The target is a phosphopantetheine binding protein from Micromonosporaceae.

Target sequence: MAGPEVTAADLPDVILTTLAPEDRYAYLVGLVRVETAILIGRTDPGVVLAGTAFADLGLTSVQAAVLPRRLARLTGIPLPAGLVADHPTPAAAAALIHDELFGDPLPDLLATIDALRSAAGRLGAGGRGRLVARLHDLLTDLDDTRHGPREAT

Starting minibinder: SEERIRRAAREIERQFRGFVRRGELTLRVKFKLLVGLDILLARSKDPGTKAAIRRLMRRIRAAPV

Backbone model:
């Protein structure tokens, strides 16, 4: 047996990578429509219109709690439990998923670093040392290299 | 491009064959494959490519789970 085997859970990622970037959103809309159709007991995903609110498609509040977990399993990323409430159509849910998978994380990461810098000024020496150690781990991961010997700090 | 579309369709076919060979084909796997092929079908402008995609979609729909 040669080569890695793609599981059912990994298949959407393989297809997303295979498709052109401009087709990825449409694929995610299709996935949301399929999962919604299955969840509400319909055999034809075509009855799940991308622009129709989940509530108008017949999604119950219990099903609305289930759908994000199923989509998270399919896409391999965590999704908020309030997904259906905050993104009430298949098109809107797919847009969130697309942004989470392919959106640029840099602005949010930089904002997080700025907040960390502001908060770090309130740390005592012990807390500062532990934070520095954790940040060194991050820098090592980002550089994909190891520099110098380990230090006790 | 049409070559990119054909390459993507062949990749989806390889995945389909793998799931069949392993006995892991399910309705959900079929839908994941078919959504991808439907997108490629809509994008292609070449009748030969369209015919090949349609034939693959029929094979996937007909395959036992």
């Amino acid at each position: 047996m040669a080569g890695p085997e793609v599981t059912a859970a990994d298949l959407p990622d393989v297809i997303l990578t295979t498709l052109a970037p401009e087709d990825r959103y449409a694929y995610l809309v299709g996935l949301v429509r399929v999962e919604t159709a299955i969840l509400i007991g319909r055999t034809d995903p075509g009855v799940v219109l991308a622009g129709t609110a989940f509530a108008d498609l017949g999604l119950t509040s219990v099903q609305a709690a289930v759908l994000p977990r199923r989509l998270a399993r399919l896409t391999g990323i965590p999704l908020p439990a309030g997904l259906v409430a905050d993104h009430p159509t298949p098109a809107a849910a797919a847009a969130l998923i697309h942004d989470e998978l392919f959106g640029d994380p840099l602005p949010d990461l930089l904002a997080t670093i700025d907040a960390l810098r502001s908060a770090a000024g309130r740390l005592g020496a012990g807390g500062r040392g532990r934070l520095v150690a954790r940040l060194h781990d991050l820098l090592t991961d980002l550089d994909d290299t190891r520099h110098g010997p380990r230090e006790a700090t | 491009s049409e070559e990119r579309i054909r390459r993507a369709a062949r990749e989806i076919e390889r995945q389909f064959r793998g799931f069949v060979r392993r006995g892991e084909l399910t309705l959900r796997v079929k839908f994941k494959l078919l959504v991808g092929l439907d997108i490629l079908l809509a994008r292609s402008k070449d009748p030969g490519t369209k015919a090949a995609i349609r034939r693959l979609m029929r094979r996937i729909r007909a395959a036992p789970v």

All structures and binding outcomes here are computed predictions, with no experiments behind them.

## Variant 1: R4H/F31L

The binder's Arg4 only grazed target Ala20 and Pro21, while its Phe31 rested on target Val34 and Pro45. With both replaced, predicted affinity was higher, and this became the best design so far.

His4 formed a hydrogen bond to the backbone of target Thr18, and Leu31 kept both hydrophobic contacts. The new bond may have helped, but contacts also shifted elsewhere, including a new salt bridge from binder Arg43 to target Glu22.

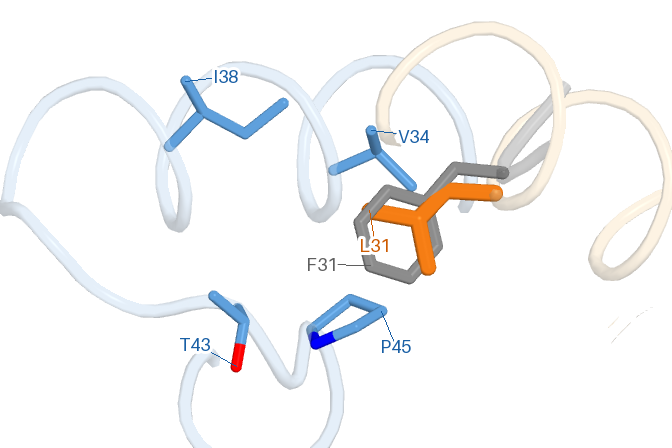
F31L beside target Val34, Ile38, Thr43 and Pro45, with the old side chain gray, the new one orange and target residues blue. Here and below, any dashes link polar atoms that lie close in one sampled model; a bond that most other predictions lack is treated as absent in the text.

## Variant 2: Q15N/R22K/R28M/I39F

Binder Gln15 lay against target Val6, Leu11 and Val14, and Ile39 against Asp23, Ala26 and Tyr27. The binder's Arg22 and Arg28 made salt bridges with target Glu5 and Glu35, respectively.

The modelled interaction became much weaker, with no reliable binding pose. Methionine cannot form a salt bridge, and phenylalanine may have crowded its site, but no single cause could be identified.

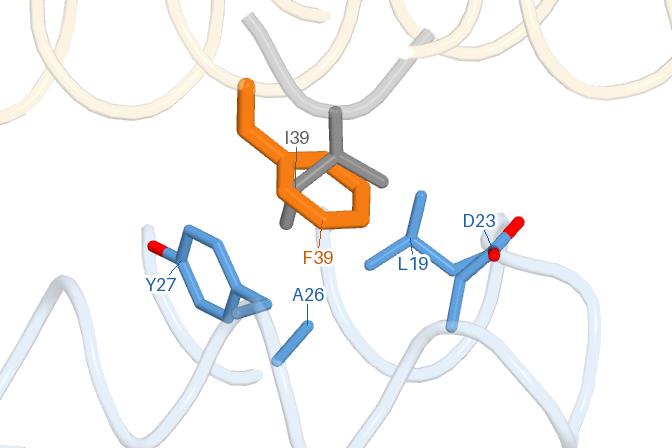
I39F with target Leu19, Asp23, Ala26 and Tyr27.

## Variant 3: E11Y/R22H/K32L/I39S

Binder Glu11 touched target Thr18, Arg22 held Glu5 and the Val6 backbone, and Ile39 covered Asp23, Ala26 and Tyr27. Binder Lys32 reached target Pro12, Leu31 and Leu74, with a backbone hydrogen bond to Tyr27.

Predicted affinity fell. Tyr11 added target Val14, but His22 lost arginine's polar bonds, Leu32 reached only Leu11 and Pro12, and Ser39 scarcely met the surface. Those losses probably outweighed the extra packing.

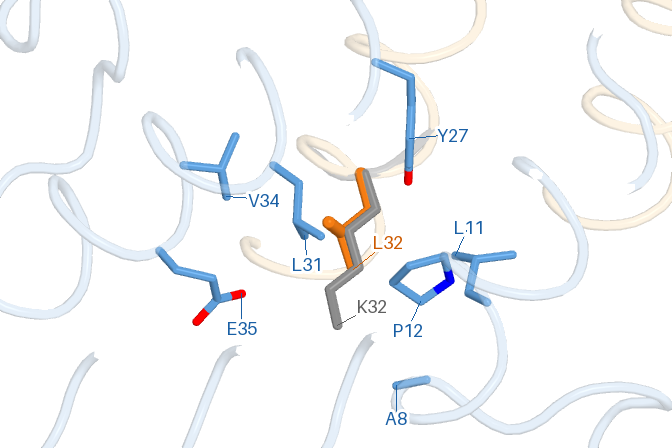
K32L among target Ala8, Leu11, Pro12, Tyr27, Leu31, Val34 and Glu35.

## Variant 4: H4W/F19V/L31Q/G36Y

Binder His4 bonded to target Thr18, Phe19 covered Thr7, Ala8 and Leu11, and Leu31 met Val34 and Pro45. Binder Gly36 sat just within reach of target Ile15, Leu19 and Tyr27.

Predicted affinity dropped sharply, and no dependable pose emerged. Tyrosine may not have fitted where glycine faced the target, though shrinking Phe19 or making position 31 polar could also have hurt.

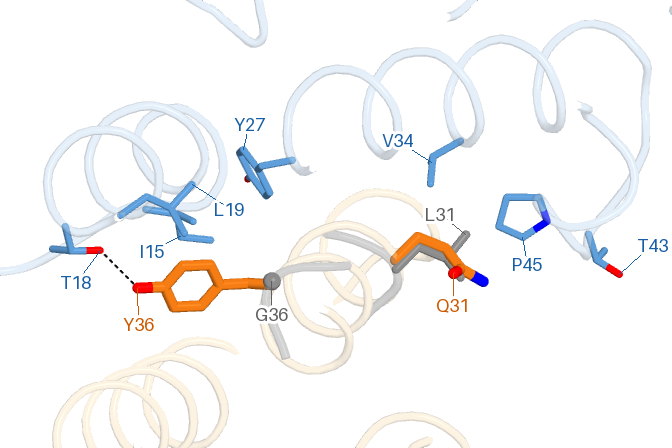
L31Q and G36Y near target Ile15, Thr18, Leu19, Tyr27, Val34, Thr43 and Pro45.

## Variant 5: F19M/V35A

These substitutions replaced binder Phe19, on target Thr7, Ala8 and Leu11, and binder Val35, on Tyr27 and Gly30. The result was a far weaker modelled interaction.

Met19 only brushed target Ala8, and Ala35 kept just Tyr27. Binder Arg22 also lost its hold on target Glu5 and Val6, suggesting that the aromatic ring had helped position that loop.

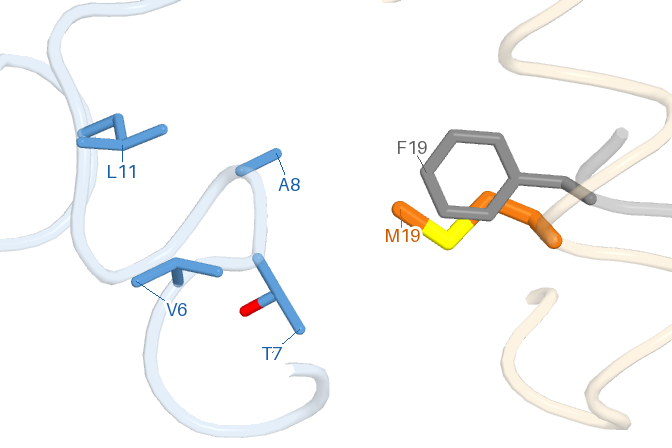
F19M beside target Val6, Thr7, Ala8 and Leu11.

## Variant 6: Q15R/L27M/K32N/V35F

Binder Gln15 touched target Val6, Leu11 and Val14, Leu27 touched Thr43, and Val35 lay on Tyr27 and Gly30. Binder Lys32 contacted target Pro12, Tyr27, Leu31 and Leu74. Predicted affinity stayed about level, and the variant was set aside.

Arg15 lost target Val14, Met27 had no stable partner, and Asn32 made only glancing contacts. Phe35 retained valine's partners, perhaps because target Gly30, lacking a side chain, left room for a ring.

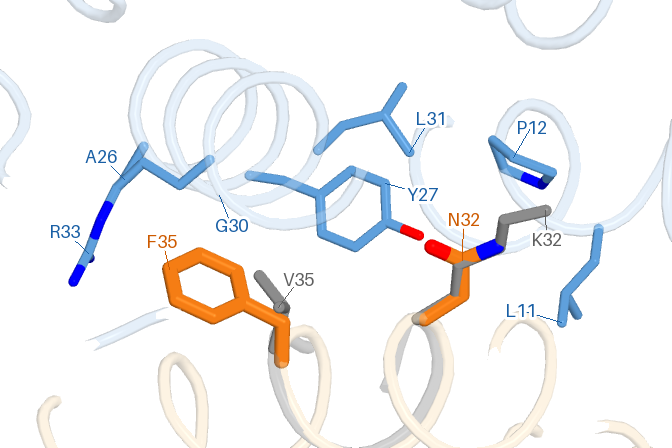
K32N and V35F with target Leu11, Pro12, Ala26, Tyr27, Gly30, Leu31 and Arg33.

## Variant 7: A8G/Q15R/R28H/L40I

Binder Ala8 skimmed target Thr18, Gln15 met Val6, Leu11 and Val14, Arg28 paired with Glu35 and touched Ile38, and Leu40 rested on Leu19. The modelled interaction weakened greatly.

His28 kept target Ile38 but lost the salt bridge, Ile40 drew back from Leu19, and Arg15 lost Leu11. Since Q15R had appeared in the neutral variant 6, the other substitutions were likelier causes, including a glycine that could destabilize the binder's first helix.

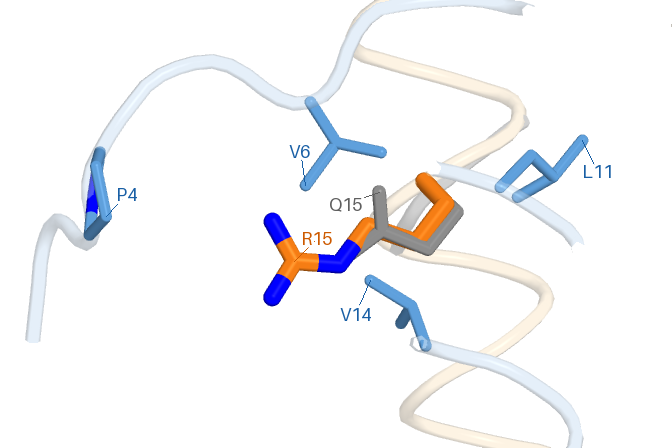
Q15R near target Pro4, Val6, Leu11 and Val14.

## Variant 8: V29L/K32N

Binder Val29 touched target Ala8, while Lys32 contacted Pro12, Tyr27, Leu31 and Leu74. Predicted affinity rose, and both substitutions were carried forward.

Leu29 extended to target Leu11, whereas Asn32 made only light contacts. Added hydrophobic packing may have helped, as might removing a charge from largely nonpolar surroundings, but the two effects were not separated.

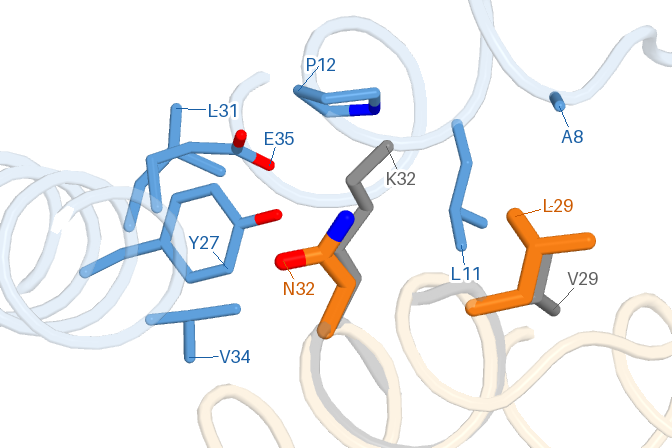
V29L and K32N among target Ala8, Leu11, Pro12, Tyr27, Leu31, Val34 and Glu35.

## Variant 9: E11F/F19M/L33M/I39M

Binder Glu11 touched target Thr18, Phe19 spanned Val6 through Ala8 plus Leu11, and Leu33 also met Leu11. Binder Ile39 lay against target Leu19, Asp23, Ala26 and Tyr27. This combination had much lower predicted affinity.

Phe11 moved to target Val14, Met33 kept Leu11, and Met39 lost Tyr27. Met19 hardly engaged, and backbone hydrogen bonds from binder His4 and Arg22 disappeared. Again, flexible methionine seemed a poor replacement for the broad ring at position 19.

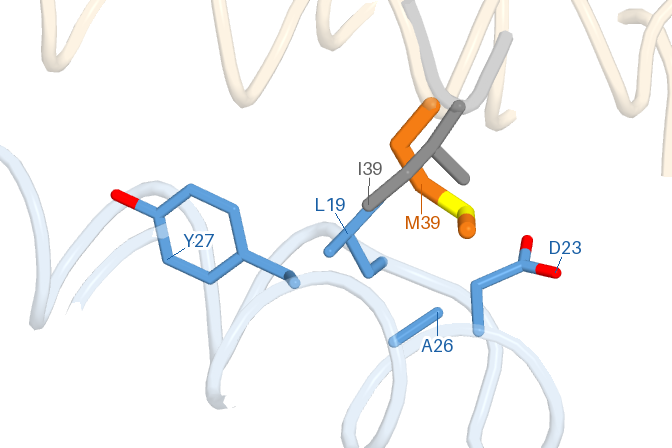
I39M with target Leu19, Asp23, Ala26 and Tyr27.

## Variant 10: E3A/L29V/N32Y/D38E

Binder Glu3 and Asp38 had no consistent target partners. Leu29 touched target Ala8 and Leu11, and Asn32 loosely approached Leu11, Ile15, Tyr27, Leu31 and Val34. The modelled interaction grew stronger, making this the best design so far.

Tyr32 packed against target Leu11, Pro12, Leu31, Val34 and Leu74, hydrogen-bonded to Glu35 and Arg70, and made a backbone hydrogen bond to Tyr27. A nonpolar ring with a polar tip suits such a mixed pocket. Although not tested alone, it was the likeliest contributor, since Val29 kept leucine's partners and Ala3 and Glu38 made no steady contacts.

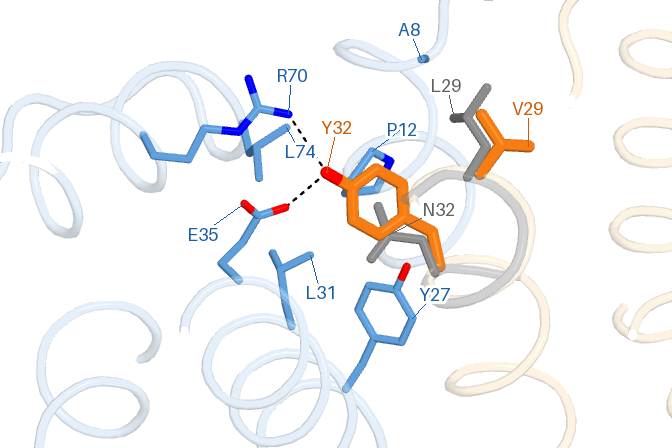
N32Y and L29V with target Ala8, Pro12, Tyr27, Leu31, Glu35, Arg70 and Leu74.

## Variant 11: H4N/Q15R

Binder His4 bonded to the target's Thr18 backbone and touched Ala20, while Gln15 met Val6, Leu11 and Val14. Replacing them made little difference to predicted affinity, and neither change was kept.

Asn4 had no lasting contact, and Arg15 lost target Val14. The histidine's hydrogen bond therefore appeared dispensable in this setting.

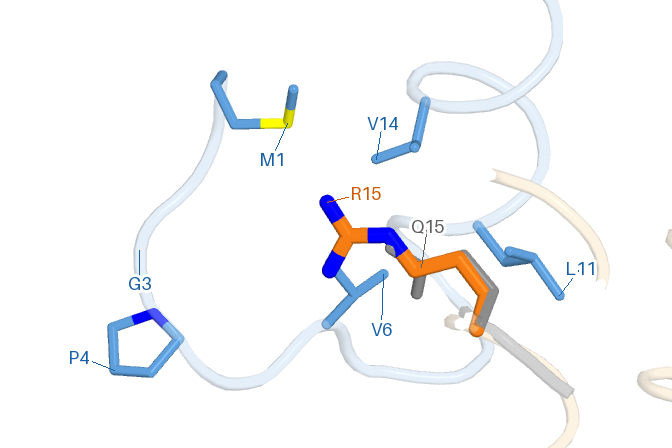
Q15R beside target Met1, Gly3, Pro4, Val6, Leu11 and Val14.

## Variant 12: Q15E/L31F

Binder Gln15 rested on target Val6, Leu11 and Val14, and binder Leu31 on Val34 and Pro45. The modelled interaction was essentially unchanged, so the best design so far stood.

Glu15 kept glutamine's partners, and Phe31 added target Thr43. With both charges tolerated at position 15, packing by the side chain's carbon stem probably mattered more than its tip.

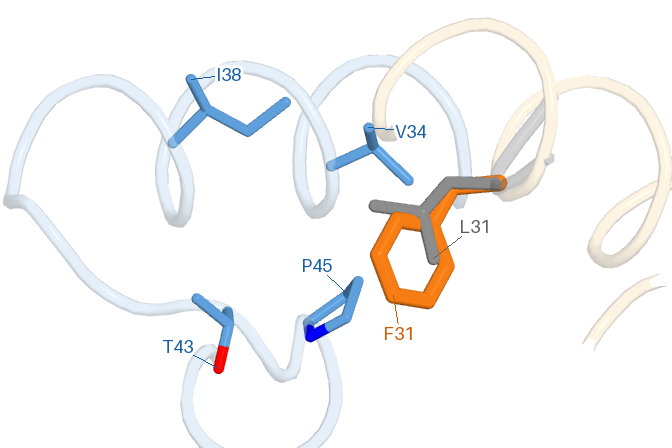
L31F near target Val34, Ile38, Thr43 and Pro45.

## Variant 13: F19M/L40F

Binder Phe19 covered target Val6, Thr7, Ala8 and Leu11, and binder Leu40 touched Leu19. Predicted affinity came out lower.

Phe40 still met target Leu19, but Met19 retained only Thr7, and other packing on Leu11, Val14 and Thr18 slipped. F19M had now accompanied a decline with different partner substitutions each time, strengthening the case for phenylalanine.

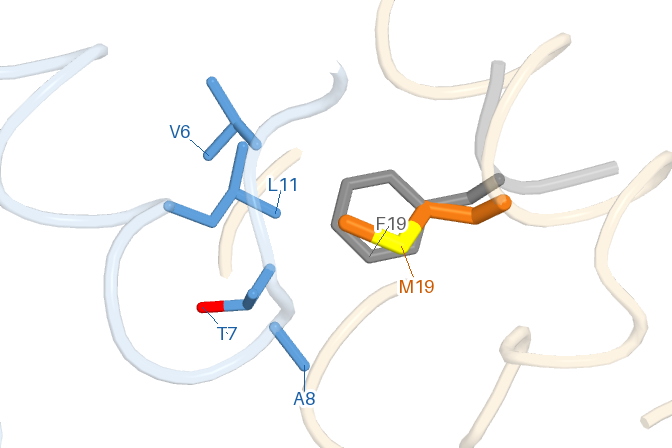
F19M with target Val6, Thr7, Ala8 and Leu11.

## Variant 14: H4R/L31F/Y32K/E38D

Binder His4 contacted target Thr18 and Ala20, Leu31 met Val34 and Pro45, Tyr32 filled the pocket between Leu11 and Arg70, and Glu38 had no steady partner. Restoring these starting residues made the modelled interaction much weaker.

Arg4 lost the bond to target Thr18, while Phe31 kept leucine's contacts. Lys32 bonded to the target's Ala8 backbone but missed Leu31, Val34, Glu35, Arg70 and Leu74. Because variants 11 and 12 tolerated changes at positions 4 and 31, losing tyrosine was probably the main cost.

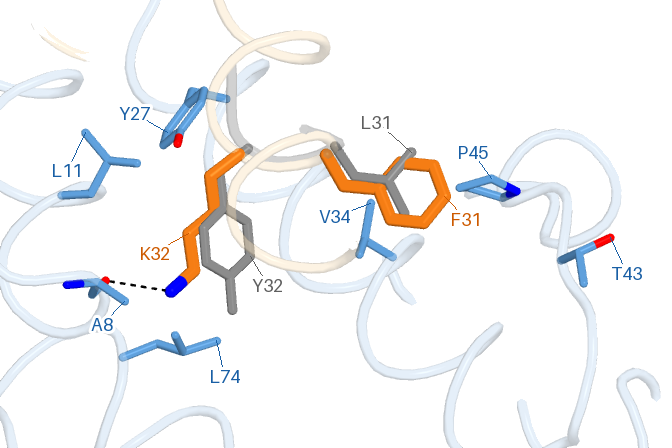
Y32K and L31F among target Ala8, Leu11, Tyr27, Val34, Thr43, Pro45 and Leu74.

## Variant 15: I12D/L27V

Binder Ile12 grazed target Ile15, and Leu27 touched Thr43. Predicted affinity held roughly steady, and the pair was not adopted.

Asp12 remained at the margin of target Ile15 and Thr18, and Val27 still reached Thr43. Both positions seemed peripheral enough to accept change.

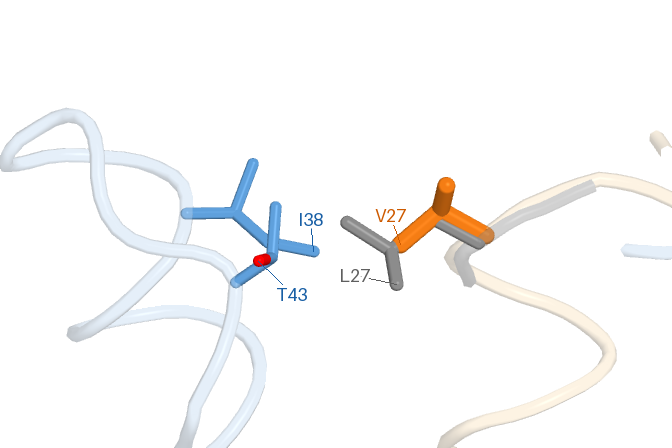
L27V beside target Ile38 and Thr43.

## Variant 16: A8K/V29A

Binder Ala8 lay just beside target Thr18, while Val29 packed against target Ala8 and Leu11. The modelled interaction was about as strong as before, and the best design so far was retained.

Lys8 gained packing on target Thr18 and binder Tyr32 reached Ala8, but Ala29 largely withdrew. The His4 hydrogen bond and Arg22 salt bridge also vanished. Gains and losses may have balanced.

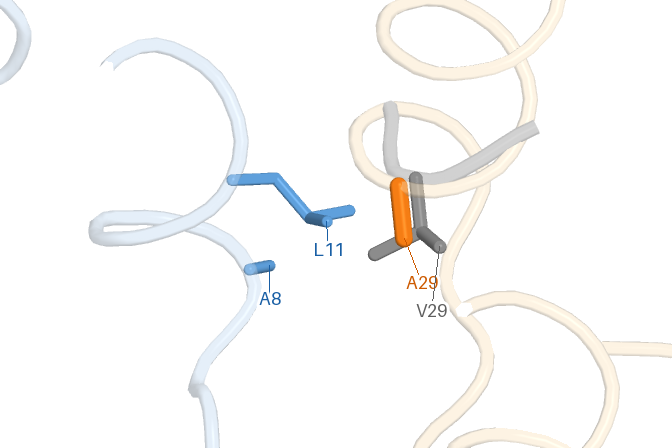
V29A with target Ala8 and Leu11.

## Variant 17: R22H/R28N/Y32N/L33Q

Binder Arg22 held target Glu5 and Val6, Arg28 paired with Glu35 beside Ile38 and Arg70, Tyr32 occupied its pocket, and Leu33 touched Leu11. Predicted affinity fell steeply.

His22 disengaged, Asn28 replaced the salt bridge with a hydrogen bond, and Asn32 and Gln33 only skimmed the target. Losing charge pairing and hydrophobic packing together probably explained the decline.

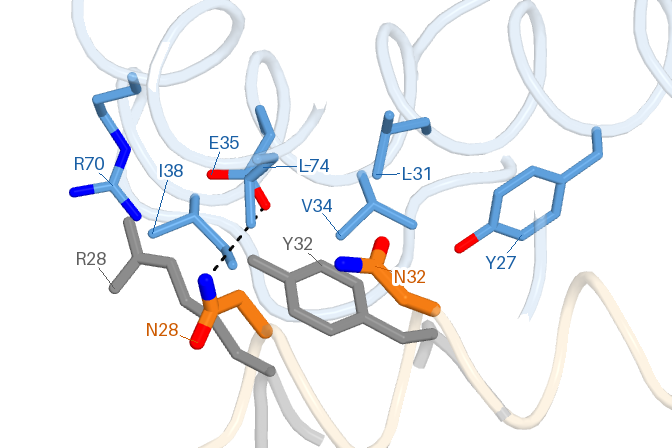
Y32N and R28N near target Tyr27, Leu31, Val34, Glu35, Ile38, Arg70 and Leu74.

## Variant 18: H4F/L31I

Binder His4 bonded to target Thr18 and touched Ala20, and binder Leu31 covered Val34 and Pro45. The modelled interaction got weaker.

Phe4 packed on target Leu19 and Ala20 without the hydrogen bond. Ile31 lost target Pro45, and neighboring binder Tyr32 lost Val34. Since variant 11 tolerated losing that bond, isoleucine's branched shape was a plausible cause, though unproven.

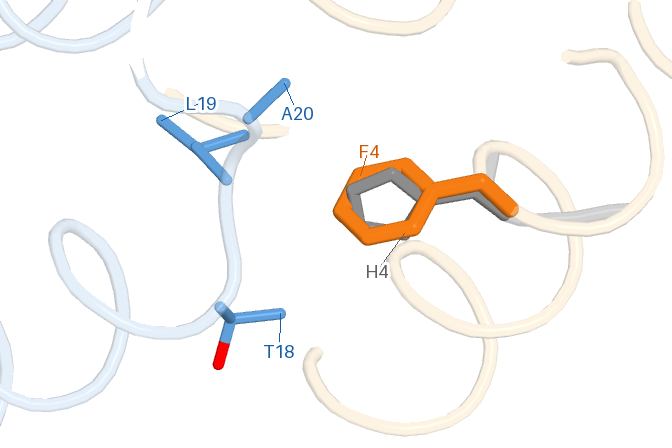
H4F beside target Thr18, Leu19 and Ala20.

## What this target wants from a binder

Variant 10 was the best overall, with far higher predicted affinity than the start. Its net substitutions were E3A/R4H/F31L/K32Y/D38E.

Final sequence: SEAHIRRAAREIERQFRGFVRRGELTLRVKLYLLVGLEILLARSKDPGTKAAIRRLMRRIRAAPV

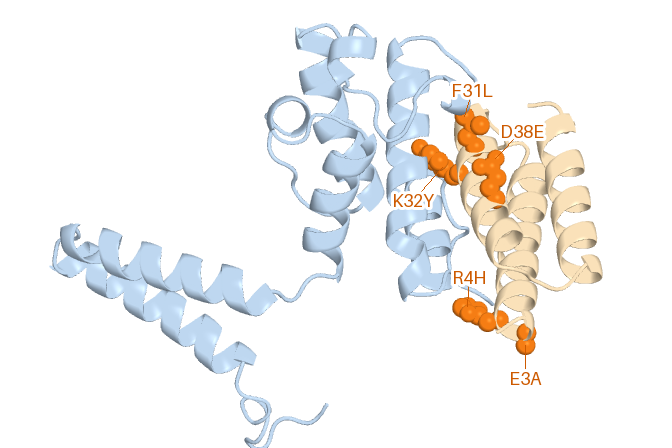
The final complex, with the target pale blue, the binder pale orange and side chains that differ from the start as orange spheres.

The predictions favor two aromatic anchors on the binder: Phe19 over target Val6 through Ala8 and Leu11, and Tyr32 in the hydrophobic pocket bordered by target Glu35 and Arg70. Around them, they favor leucine or phenylalanine at binder position 31 and nonpolar packing from Leu33, Val35, Ile39 and Leu40.

Binder Arg22, Arg28 and Arg43 supply modelled salt bridges to target Glu5, Glu35 and the Glu22/Asp23 pair, respectively. Every variant replacing Arg22 or Arg28 had lower predicted affinity, though always with other substitutions present. Binder positions 12, 15, 27 and 29 appeared more forgiving, as did an asparagine in place of His4.

The predictions argue against methionine or valine at position 19, giving up Tyr32 and stripping away the interface arginines. More tentatively, they discourage replacing Ile39 or putting a bulky side chain at Gly36.